How can a binder grip a surface crowded with charges of both signs? Covering a charged side chain strips away its water, a cost that hydrogen bonds, salt bridges and close packing must repay. The target here, a type II toxin-antitoxin system HicA family toxin, poses this problem to a nanobody across a site of helices, strands and loops. All structures and outcomes below are computed rather than measured, so they are plausible but unverified.

Target sequence: MKVKKVKSVKDLLEANGWKYSRTKGDHAIYRKEGAPRSIPIPGKDNDEVAIGTLMSILRQAGLKESDFDKI

Starting nanobody: QVQLVETGGGLVQPGGSLRLSCTASGFLDKKSLATWYRQAPGKQRELVAVIRISDGSTNYTDSVRGRFTISRDNTKNMVYLQMNSLKPEDTAVYYCNVSRSSSWGQGTQVTVSS

Numbering is sequential along each chain, not by an antibody scheme. Each variant is made from, and compared with, the working design, the best so far. All replacements are in the nanobody, whose binding loops are CDR1, CDR2 and CDR3.

## Variant 1

How does changing Arg100 to Asn, in CDR3, affect the thermodynamic favourability of binding?

Prediction: It goes down sharply. Arg100 forms a salt bridge with target Asp45 and a backbone hydrogen bond to target Glu14, despite lying near the positive target Lys7. The variant has no reliable placement on the target, perhaps because short, neutral Asn sacrifices both reach and charge.

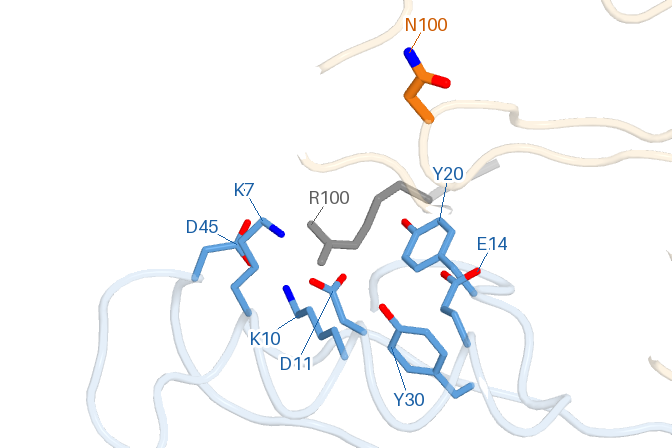
Arg100 to Asn, laid onto the earlier pose, with the old side chain gray, the new one orange and target residues, including Lys7, Glu14 and Asp45, blue. Dashes in these pictures mark polar contacts in a single prediction; the text counts only contacts that most of the models share.

## Variant 2

Assume Val50 to Ile is introduced in CDR2. Is binding predicted to drop?

Prediction: Yes, steeply. Val50 rests against target Ala15 and Ile71. Ile is also hydrophobic, yet no convincing complex forms, suggesting little room for an extra carbon.

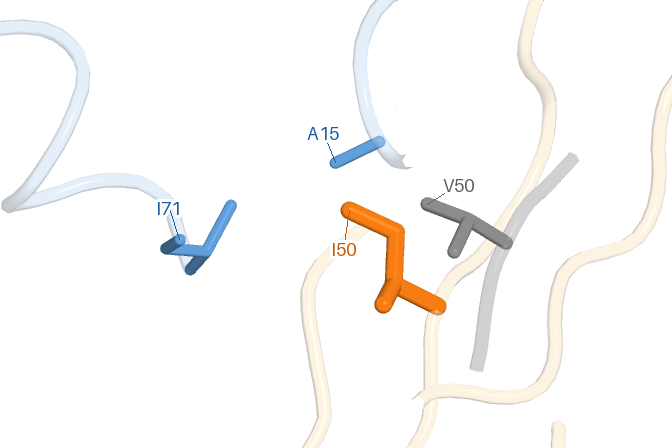
Val50 to Ile, with target Ala15 and Ile71.

## Variant 3

With Arg52 to Tyr in CDR2, plus Asn97 to Asp and Arg100 to His in CDR3, is binding tightened or loosened?

Prediction: Greatly loosened, by the look of it. The arginines form salt bridges with target Asp11 and Asp45, respectively, while Asn97 lies against target Lys19. Losing both bridges may matter, but the new arrangement is uncertain and no replacement can be singled out.

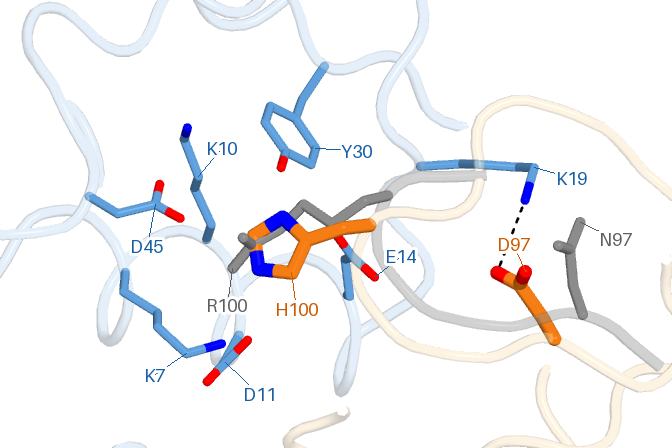
Arg100 to His and Asn97 to Asp, with target residues including Glu14, Lys19 and Asp45.

## Variant 4

What does Ser99 to Phe, in CDR3, do to the favourability of binding?

Prediction: It falls a long way. Ser99 only grazes target Glu14 and Lys19. The variant finds no dependable fit, possibly because a bulky nonpolar ring crowds these charged neighbours.

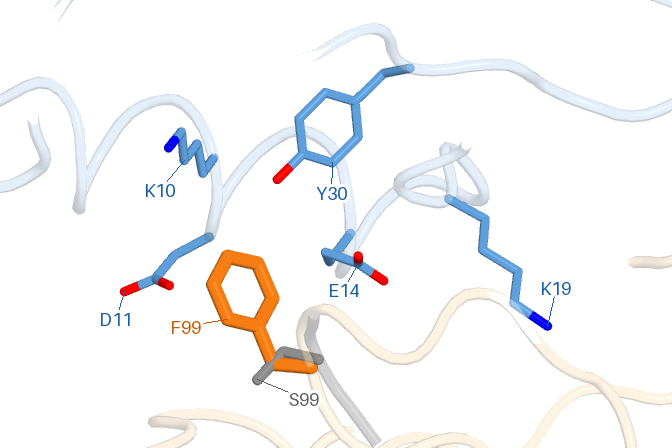
Ser99 to Phe, with target residues including Glu14 and Lys19.

## Variant 5

Suppose CDR3 receives Asn97 to Arg, Ser101 to His and Ser102 to Gly. Is binding expected to drop?

Prediction: Yes, heavily. Asn97 and the backbone of Ser101 engage target Lys19, and Ser102 sits against target Tyr20 and Ser21. Arg could repel the lysine and Gly could slacken the loop, but there is no clear complex to separate these possibilities.

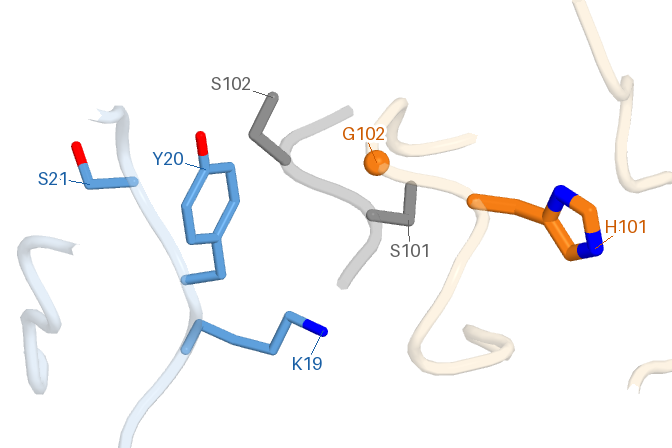
Ser101 to His and Ser102 to Gly, laid onto the earlier pose, with target Lys19, Tyr20 and Ser21.

## Variant 6

With Ser102 to His alone, is binding tightened or loosened?

Prediction: Much loosened, it seems. Serine fits against target Tyr20 and Ser21, whereas the histidine variant cannot be placed with confidence. Its ring may be too large to lie beside this strand.

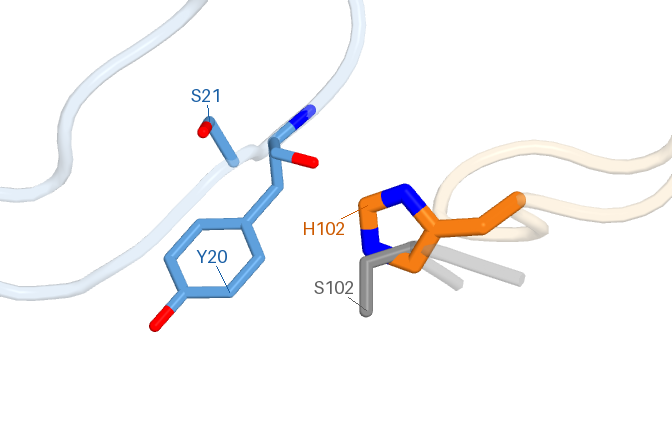
Ser102 to His, with target Tyr20 and Ser21.

## Variant 7

How is the favourability of binding affected by Ser102 to Ala?

Prediction: It goes up, and Ala102 joins the working design. Alanine keeps the packing against target Tyr20 and Ser21, and its backbone gains a hydrogen bond to target Lys19. A small side chain apparently suffices, and a methyl group may be easier to bury than a hydroxyl.

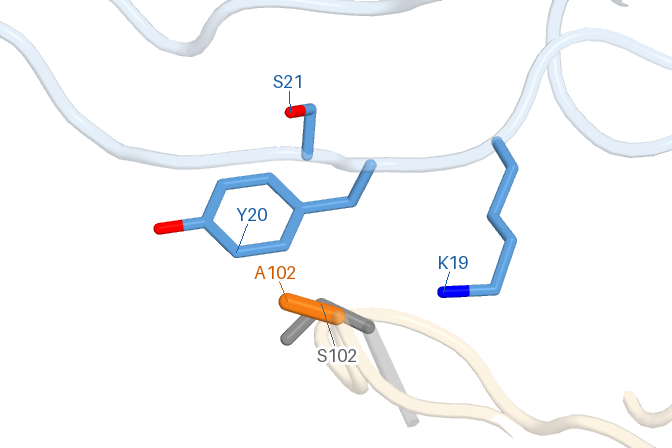
Ser102 to Ala, with target Lys19, Tyr20 and Ser21.

## Variant 8

Assume Arg100 to Lys, Ser101 to Asp and Ser103 to Thr are introduced in CDR3. Is binding predicted to drop?

Prediction: Yes, sharply. Beforehand, Arg100 pairs with target Asp45, the Ser101 backbone bonds to target Lys19, and Ser103 brushes that lysine. Keeping a positive charge at position 100 does not secure a credible fit in this combination, and the contacts do not reveal why.

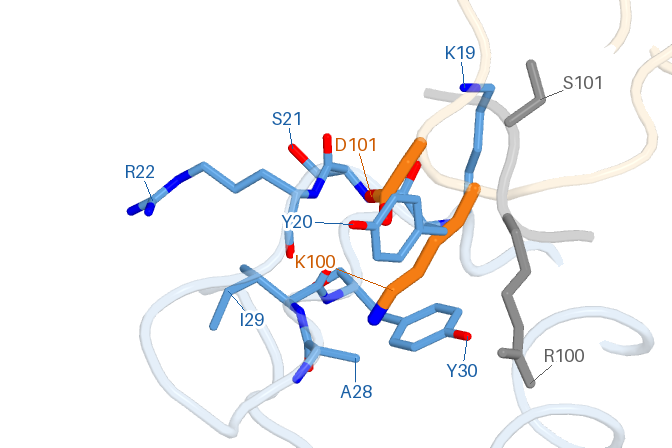
Arg100 to Lys and Ser101 to Asp, laid onto the earlier pose, with target residues including Lys19, Tyr20 and Ser21.

## Variant 9

With Ser57 to Arg in CDR2, plus Arg100 to Met and Ser101 to Asn in CDR3, is binding tightened or loosened?

Prediction: Tightened, by the look of it, and all three are carried forward. Where Ser57 hardly reaches target Ile71, Arg57 packs against it and hydrogen-bonds to the backbone of target Asp69. Met100 gives up the salt bridge to target Asp45, but removes a positive charge near target Lys10 and lies against target Tyr20. Asn101 keeps the backbone bond to target Lys19, and binder Arg52 no longer crowds the like charge of target Lys7. Better packing and less repulsion may both help, though no single replacement can take the credit.

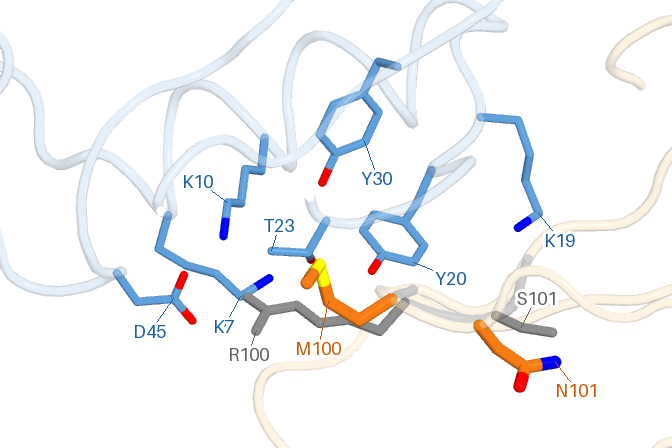
Arg100 to Met and Ser101 to Asn, with target residues including Lys10, Lys19, Tyr20 and Asp45.

## Variant 10

How do Ser32 to Leu and Leu33 to Val in CDR1, with Val98 to Asn in CDR3, affect the favourability of binding?

Prediction: It goes far down. Of the original residues, only Leu33 has a steady contact, against target Asp11. Shorter Val may miss it, but the variant's placement is unresolved and any of the three could be responsible.

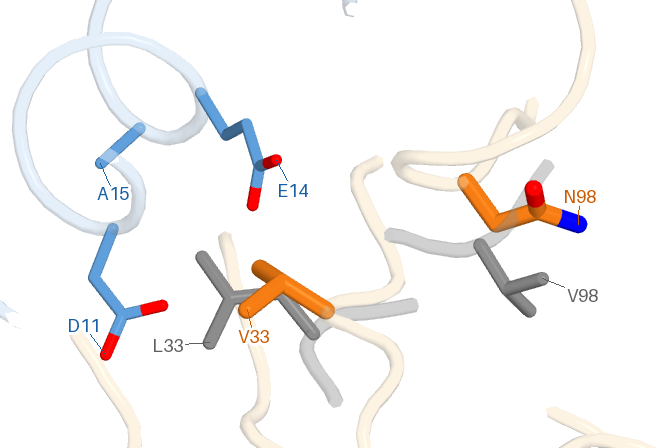
Leu33 to Val and Val98 to Asn, with target Asp11, Glu14 and Ala15.

## Variant 11

Suppose Leu33 to Lys is made alone. Is binding expected to drop?

Prediction: Yes, greatly. Leu33 leans on target Asp11, and although lysine offers the opposite charge, no trustworthy complex emerges. Nonpolar packing against this helix probably matters more than a possible salt bridge.

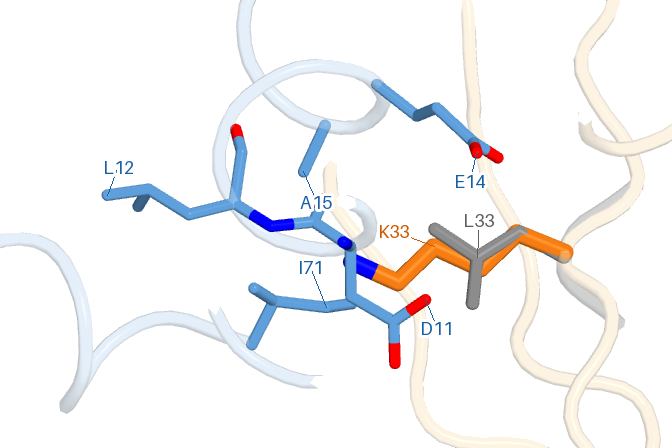
Leu33 to Lys, laid onto the earlier pose, with target residues including Asp11, Glu14 and Ala15.

## Variant 12

With Leu33 to Asn, Arg52 to Tyr and Ala102 to His, one in each loop, is binding tightened or loosened?

Prediction: Much loosened, apparently. Leu33 and Ala102 pack against target Asp11 and Tyr20, respectively, while Arg52 now only skims target Asp11 and Ile71. The variant has no settled fit. His102 is suspect, since it also fares poorly alone, but the others may contribute.

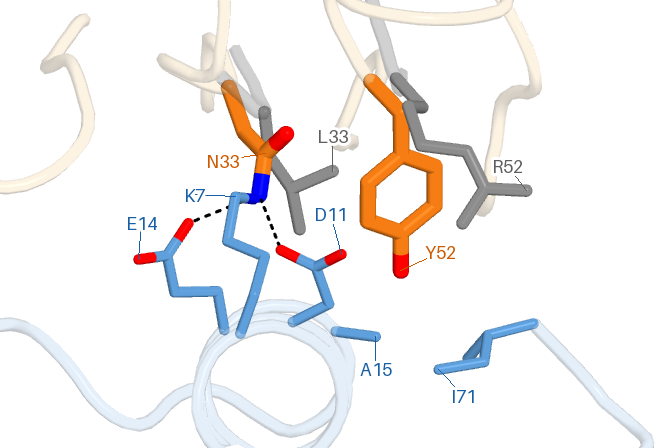
Leu33 to Asn and Arg52 to Tyr, with target residues including Asp11 and Ile71.

## Variant 13

What does Ile53 to Thr, in CDR2, do to the favourability of binding?

Prediction: It rises, and Thr53 enters the working design. Neither residue holds a steady target contact, so the effect is presumably indirect, perhaps a shift of the loops. Binder Ser32 gains hydrogen bonds to target Lys7 and Asp11, and the backbone of binder Met100 gains one to target Glu14. Meanwhile, the binder's Lys31 backbone and Ser99 lose their bonds to target Lys7 and Glu14, respectively.

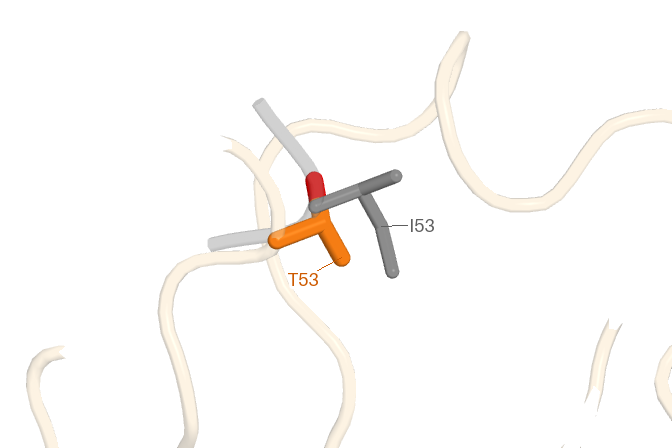
Ile53 to Thr, with no target residue close enough to draw.

## Variant 14

Assume Met100 to Val is introduced. Is binding predicted to drop?

Prediction: Yes, steeply. Met100 lies against target Tyr20 and bonds through its backbone to target Glu14. Val100 keeps neither contact, and binder Ser32 loses its bond to target Lys7. A short, branched side chain seems unable to match methionine's flexible reach.

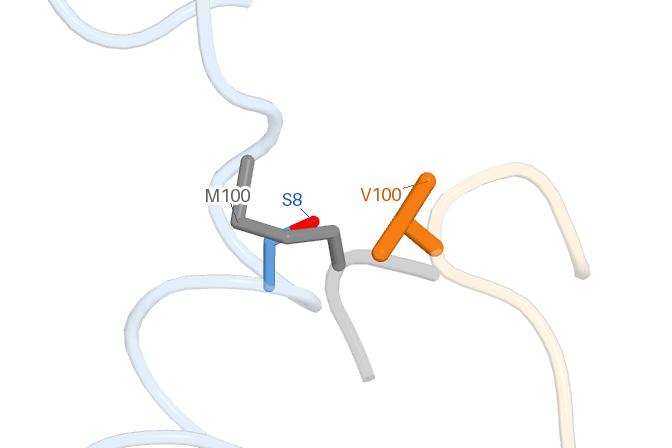
Met100 to Val, with the old binder laid onto the new pose and target Ser8 drawn.

## Variant 15

With Val98 to Glu in CDR3, is binding tightened or loosened?

Prediction: Loosened, by the look of it. Both residues make only glancing contact with target Glu14 and Lys19, so the contacts do not explain the decline.

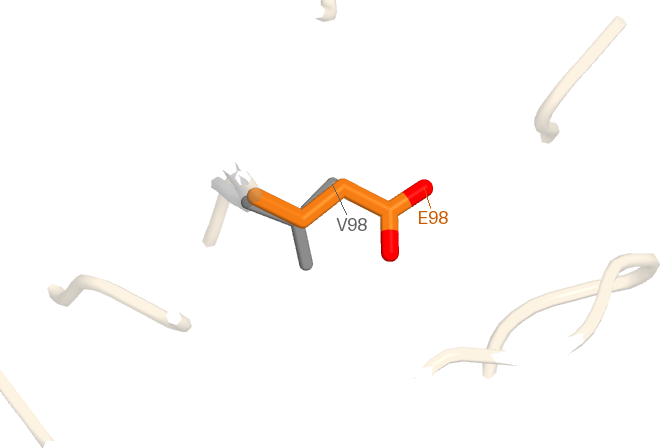
Val98 to Glu, with no target residue close enough to draw.

## Variant 16

How is the favourability of binding affected by Arg57 to Glu in CDR2?

Prediction: It goes down sharply. Arg57 hydrogen-bonds to the backbone of target Asp69, whereas the variant cannot be reliably positioned. Glutamate cannot donate such a bond and may be repelled by the aspartate.

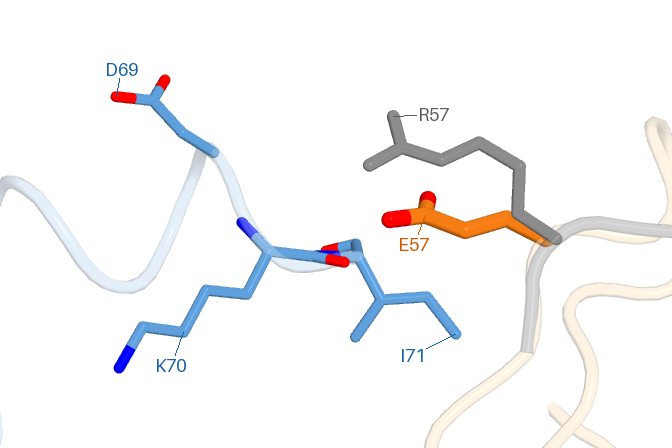
Arg57 to Glu, laid onto the earlier pose, with target Asp69, Lys70 and Ile71.

## The resulting design

The best design is variant 13, carrying Ile53 to Thr, Ser57 to Arg, Arg100 to Met, Ser101 to Asn and Ser102 to Ala. It is predicted to bind far better than the starting nanobody, with a confidently modelled interface.

Final sequence: QVQLVETGGGLVQPGGSLRLSCTASGFLDKKSLATWYRQAPGKQRELVAVIRTSDGRTNYTDSVRGRFTISRDNTKNMVYLQMNSLKPEDTAVYYCNVSMNASWGQGTQVTVSS

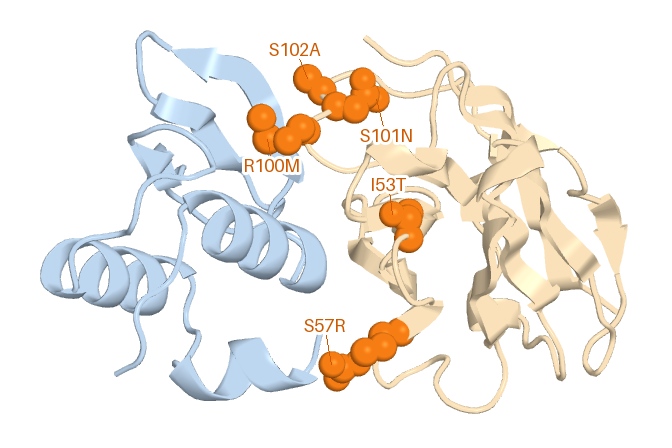
The whole final complex, with the target pale blue, the binder pale orange and side chains that differ from the start as orange spheres.

## What this target wants

The predictions favour close packing and backbone hydrogen bonds along the target strand from Lys19 to Ser21. In the binder, that means long, flexible Met100 and small Ala102 against target Tyr20, with Asn97, Trp104 and the backbone of residue 101 meeting target Lys19.

At the target's helices and nearby Ile71, they favour nonpolar Leu33 and Val50 on the binder, with hydrogen bonds from Ser32 and Arg57 and apparently indirect support from Thr53. Binder framework residues Gln44, Arg45 and Leu47 contact target loops, though no variant tests them.

The predictions argue against extra bulk at binder positions 50, 99 and 102, short side chains at 100, lysine at 33, and glutamate at 57 or 98. Even on this charged surface, they favour checking a side chain's size and reach before counting on an opposite charge.